Designing a minibinder against rice glutaredoxin-C6

The starting design is an 85-residue minibinder that the modelling cannot place with confidence on its target, glutaredoxin-C6 from Oryza sativa subsp. japonica. All structures here, and all verdicts on whether a substitution helps, harms or maintains binding, are computed rather than measured.

Target sequence: MALAKAKETVASAPVVVYSKSYCPFCVRVKKLFEQLGATFKAIELDGESDGSELQSALAEWTGQRTVPNVFINGKHIGGCDDTLALNNEGKLVPLLTEAGAIASSAKTTITA

Starting design: SKEELIYILKAQARDMDDWFKTQANAYFFYEFTVALMNANLEEFPYYKEAFEEMKKEVKKAKTVEEKKKAFKKFHREAIRALEAN

Each variant is made from the running best, initially the starting design, and compared with it. Substitutions are always in the binder.

1. What happens when N25I replaces a polar side chain in the binder's second helix with a hydrophobic one? Prediction: the variant is expected to be a weaker binder. Neither version has a reliable position on the target, so contacts cannot explain the difference. The starting design remains the running best.

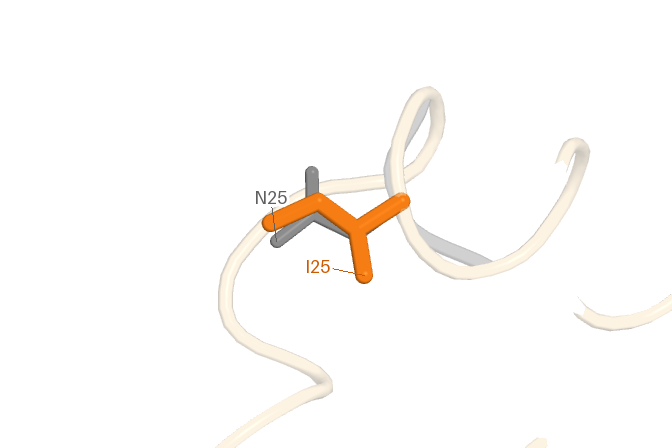
Close-up of N25I with the old binder laid onto the new pose, the old side chain gray and the new one orange; target residues, blue in other close-ups, are too distant to be drawn. Here and below, any dashes link polar atoms that lie close in one sampled model; the text goes by what most predictions agree on, which may be fewer bonds.

2. How does the design fare with W19Y in the first helix and N25D in the second? Prediction: it is predicted to bind worse. One substitution shrinks an aromatic side chain and the other adds a negative charge, but the binder's placement stays uncertain and their effects cannot be separated. Neither is kept.

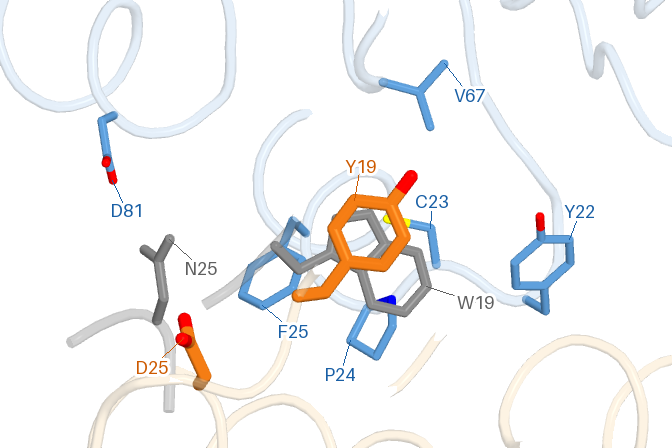
W19Y and N25D, with target residues Y22, C23, P24, F25, V67 and D81.

3. What does F20L do, trading an aromatic ring for leucine in the loop between those helices? Prediction: this substitution is predicted to be highly beneficial. The binder now takes a well-defined position, with its L20 against F25 in a target helix. Leucine may offer that ring a hydrophobic partner in a space where phenylalanine fits poorly. This variant becomes the running best.

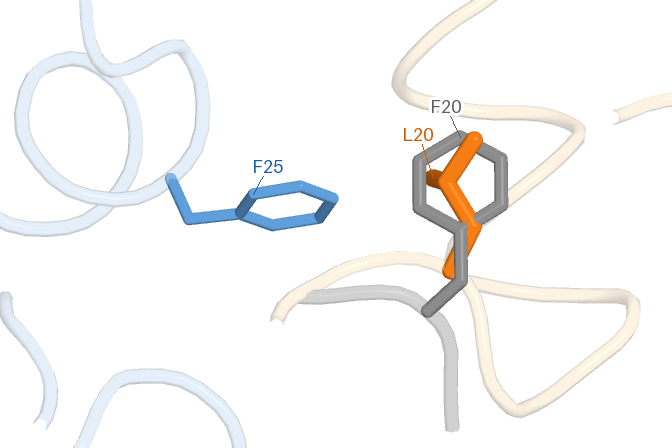
F20L beside target residue F25.

4. What follows from making both Y7R and Q12Y in the first helix? Prediction: a much weaker binder is expected. Binder Y7 lies against target Y22, a loop residue, and hydrogen-bonds to target D46, whereas arginine only grazes them, despite a charge that could suit aspartate. At binder position 12, tyrosine preserves glutamine's packing on target Y22 and its hydrogen bond to that residue's backbone, and also reaches target P24. Meanwhile, binder R14 ends up near target K20, another positive charge. The faded contacts and this repulsion are plausible costs, though neither substitution is isolated here. Both are dropped.

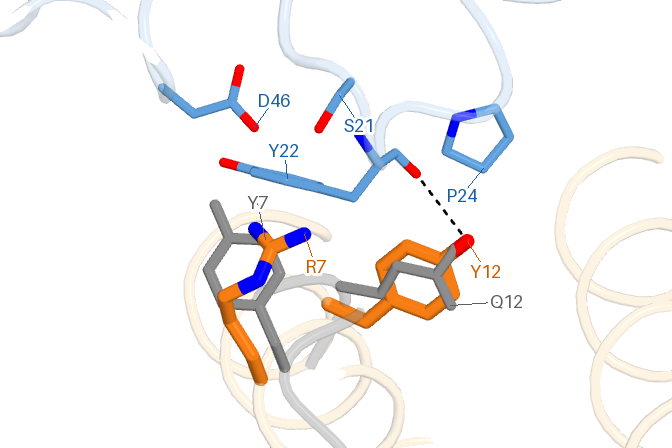
Q12Y and Y7R, with target residues S21, Y22, P24 and D46.

5. How does isoleucine do at both a first-helix site and a loop site, as A11I and L20I? Prediction: the pair is predicted to be strongly deleterious. In the running best, binder A11 rests on target Y22 and binder L20 on target F25. With the isoleucines, the complex no longer has a dependable arrangement. Extra bulk at position 11 or altered branching at position 20 could be responsible, and the running best stands.

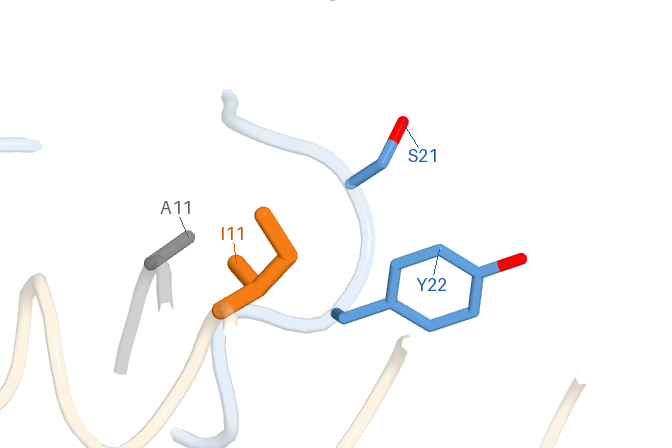
A11I, with target residues S21 and Y22.

6. What about A11L, with the loop left alone? Prediction: the variant is predicted to bind far worse. This substitution is enough to make the binder's placement uncertain. Alanine's methyl group already touches target Y22, which suggests that there is no room for a larger side chain, even a hydrophobic one. Alanine is retained.

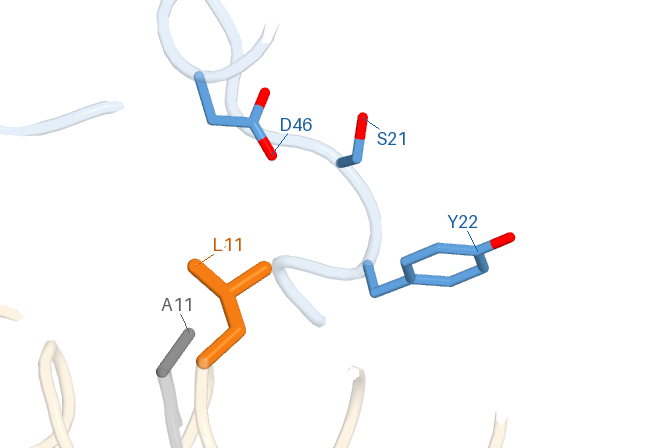
A11L, with target residues S21, Y22 and D46.

7. What if L20K puts a long, charged side chain in the binder's loop? Prediction: the result is expected to be a much weaker binder. Leucine's contact with target F25 gives way to a complex that cannot be modelled with confidence. Lysine is probably a poor substitute on this nonpolar surface, and since phenylalanine also trails leucine, shape seems to matter along with hydrophobicity. Binder L20 stays.

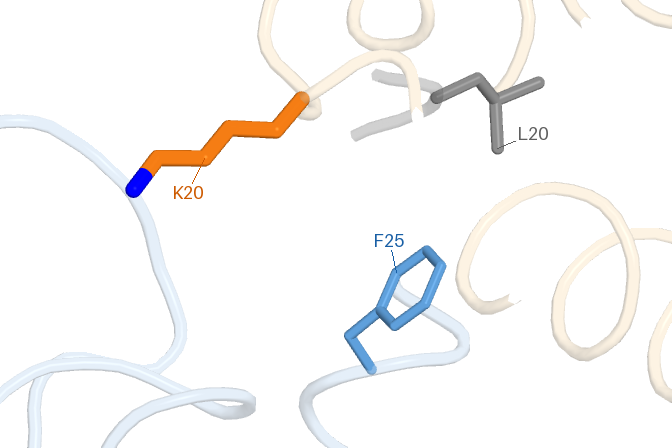
L20K and target residue F25, with the variant laid onto the earlier design's pose.

8. How do A11K in the first helix and F28M in the second act together? Prediction: they are predicted to be highly deleterious. Lysine still touches target Y22, as alanine does. Binder F28 spans target P24, F25 and R28, but methionine misses the proline. Elsewhere, binder D15 stops packing against target Y22, and binder L20 loses target F25. The interface appears to loosen beyond the substituted sites, though either change could cause that. Neither is carried forward.

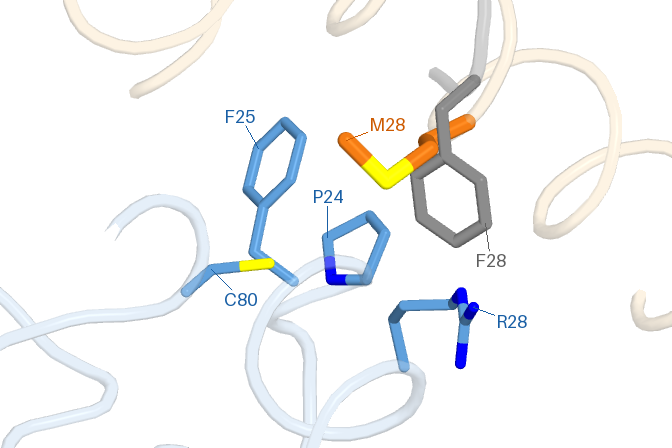
F28M, with target residues P24, F25, R28 and C80.

9. What is the effect of D15N in the first helix combined with N25Y in the second? Prediction: the design is predicted to bind much worse. Beforehand, binder D15 packs against and hydrogen-bonds to target Y22, while binder N25 touches target F25 and hydrogen-bonds to target D81. Afterwards, no trustworthy placement emerges. Removing the charge or adding the large ring might upset these polar pairings. The running best is unchanged.

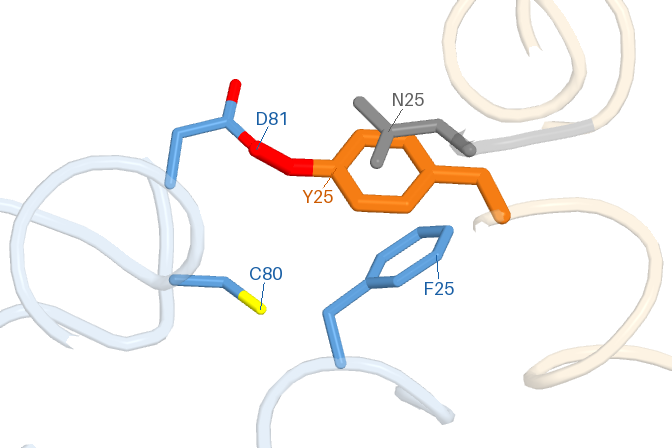
N25Y, with target residues F25, C80 and D81.

10. What if the second helix gains bulk through N25W and sheds some through F32L? Prediction: a far weaker binder is expected. In the running best, binder N25 meets target F25 and D81, and binder F32 covers target P24 and V27. The variant's position is too uncertain to show what replaces these contacts, and this comparison cannot divide the blame. Both substitutions are set aside.

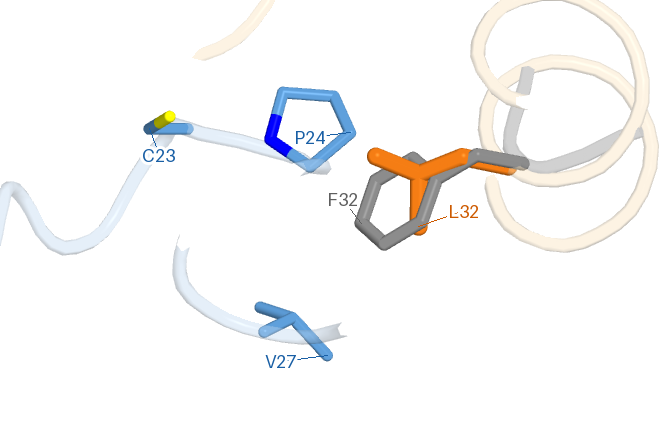
F32L and target residues C23, P24 and V27, with the variant laid onto the earlier design's pose.

11. What does F28I do on its own, exchanging a ring for a branched hydrophobic side chain? Prediction: it is predicted to be strongly deleterious. Isoleucine keeps phenylalanine's contacts with target P24 and F25 but not with target R28. Binder L20 also parts from target F25, and binder N25 loses its hydrogen bond to target D81. Together with the methionine variant, this suggests that the broad ring helps seat its neighbours against the target helix. Binder F28 is kept.

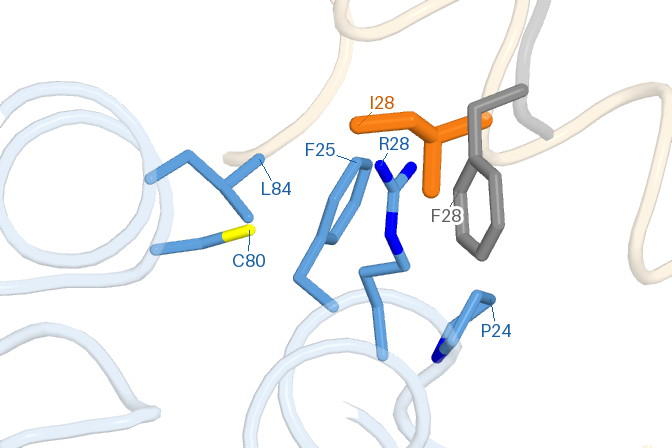
F28I, with target residues P24, F25, R28, C80 and L84.

12. How does the first helix respond to gaining one aromatic side chain and giving up another, through Q12F and W19N? Prediction: the variant is predicted to bind far worse. Binder Q12 normally hydrogen-bonds to the backbone of target Y22, and binder W19 lies across target Y22, C23, P24 and F25. The variant has no clear docking position. Phenylalanine's side chain cannot form that bond, and asparagine cannot cover so much surface, so either could contribute. Neither is adopted.

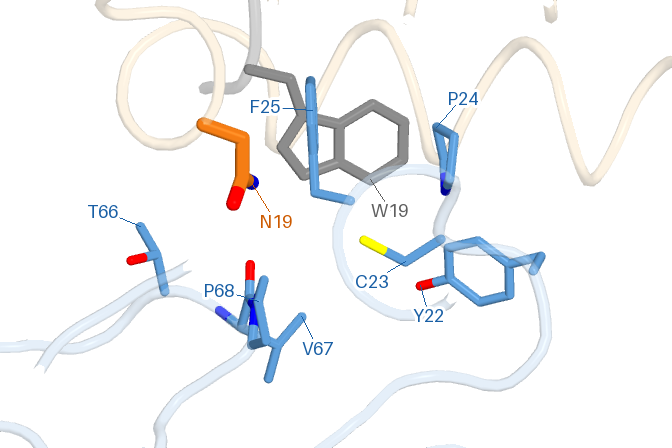
W19N, with nearby target residues including Y22, C23, P24 and F25.

13. What comes of pairing A13L in the first helix with N25H in the second? Prediction: this variant is expected to be a stronger binder. Binder position 13 makes no lasting contact with the target as either alanine or leucine. Histidine preserves asparagine's contact with target F25 and its hydrogen bond to target D81, and now packs against that aspartate too. A compact polar ring plausibly suits a spot between an aromatic and an acidic residue, although A13L could help indirectly. Both substitutions enter the running best.

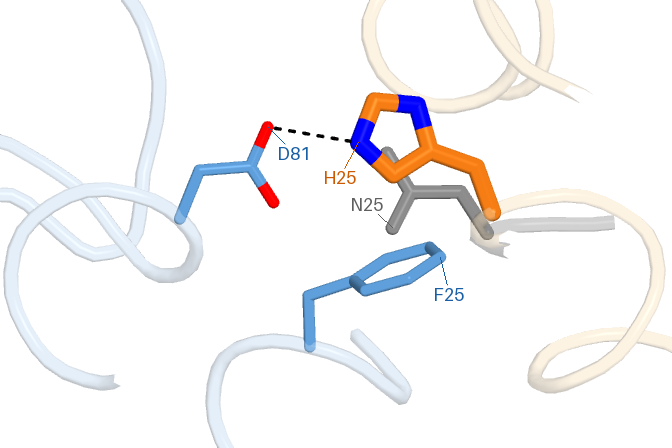
N25H, with target residues F25 and D81.

14. What does Y7N do by placing a short amide in the first helix? Prediction: the substitution is predicted to be deleterious. Tyrosine leans on target Y22 and hydrogen-bonds to target D46, while asparagine has no consistent contact with the target. Arginine also engages this spot poorly, so a rigid ring with a polar tip appears to matter more than polarity alone. Binder Y7 remains.

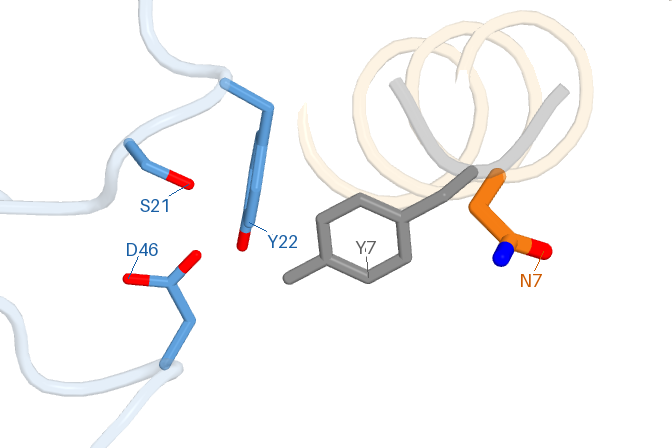
Y7N, with target residues S21, Y22 and D46.

15. How does F32L fare as a single substitution? Prediction: the design is predicted to bind much worse. Phenylalanine touches both P24 and V27 on the target helix, but leucine reaches only the proline. The reduced hydrophobic coverage is a likely cause, and it could also account for the earlier result with N25W and F32L. The running best keeps its F32.

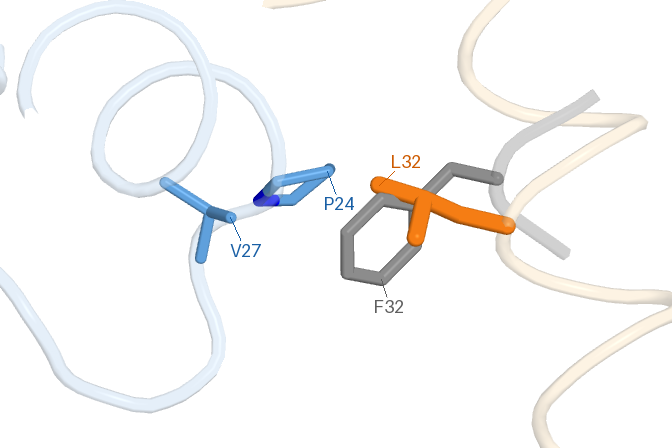
F32L, with target residues P24 and V27.

16. What happens when A11G removes a methyl group from the first helix? Prediction: the variant is predicted to bind better. Glycine only brushes target Y22, where alanine rests against it, but binder Q12 gains contact with target P24 and binder D15 forms a salt bridge with target K20. Glycine usually destabilizes a helix, yet here it may let the helix settle closer, which fits the poor predictions for every variant with a larger residue at this position. A11G joins the running best.

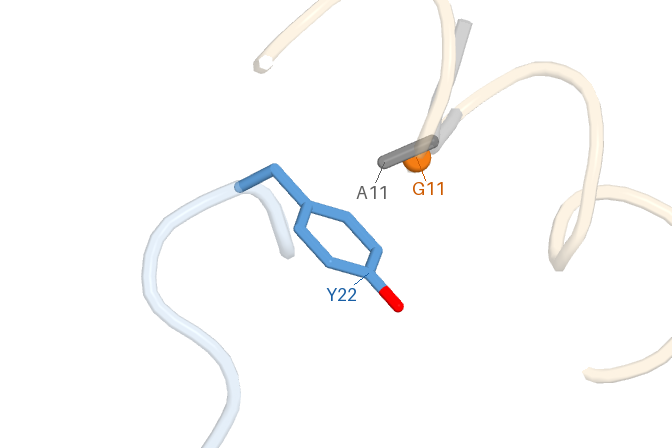
A11G beside target residue Y22.

The best design overall carries A11G, A13L, F20L and N25H. It is predicted to bind far better than the starting design, and its interface is modelled with confidence.

Final design: SKEELIYILKGQLRDMDDWLKTQAHAYFFYEFTVALMNANLEEFPYYKEAFEEMKKEVKKAKTVEEKKKAFKKFHREAIRALEAN

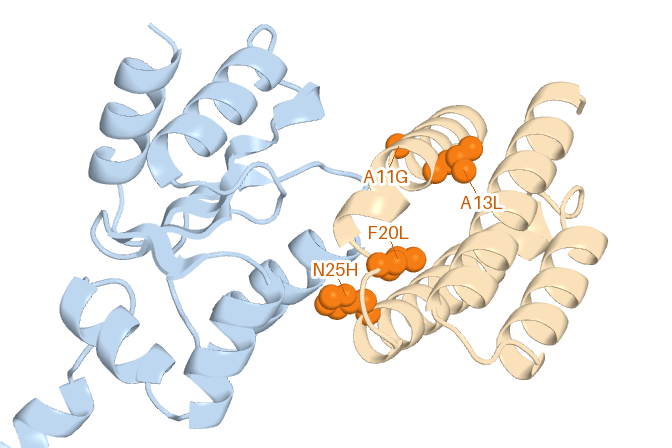
The whole final complex, with the target pale blue, the binder pale orange and the side chains that differ from the start as orange spheres.

The predictions favor a binder that surrounds target Y22 with its first helix. Binder Y7, I8, Q12 and D15 all lie against that tyrosine, and binder Q12, R14 and D15 hydrogen-bond to it. Tyrosine at binder position 7 also reaches target D46, an acid at position 15 pairs with target K20, and binder D18 rests on target T66. Binder position 11 is best kept very small, with glycine preferred to alanine.

Over target P24, F25 and V27, the predictions favor broad hydrophobic coverage, supplied by binder W19, F28, F29 and F32, with leucine at loop position 20. A compact hydrogen-bonding side chain appears to suit binder position 25, beside target D81, although histidine's benefit is seen only together with A13L. The clearest things to avoid in the binder are bulk at position 11, phenylalanine or lysine at 20, a short amide at 7, and aliphatic replacements for the rings at 28 and 32.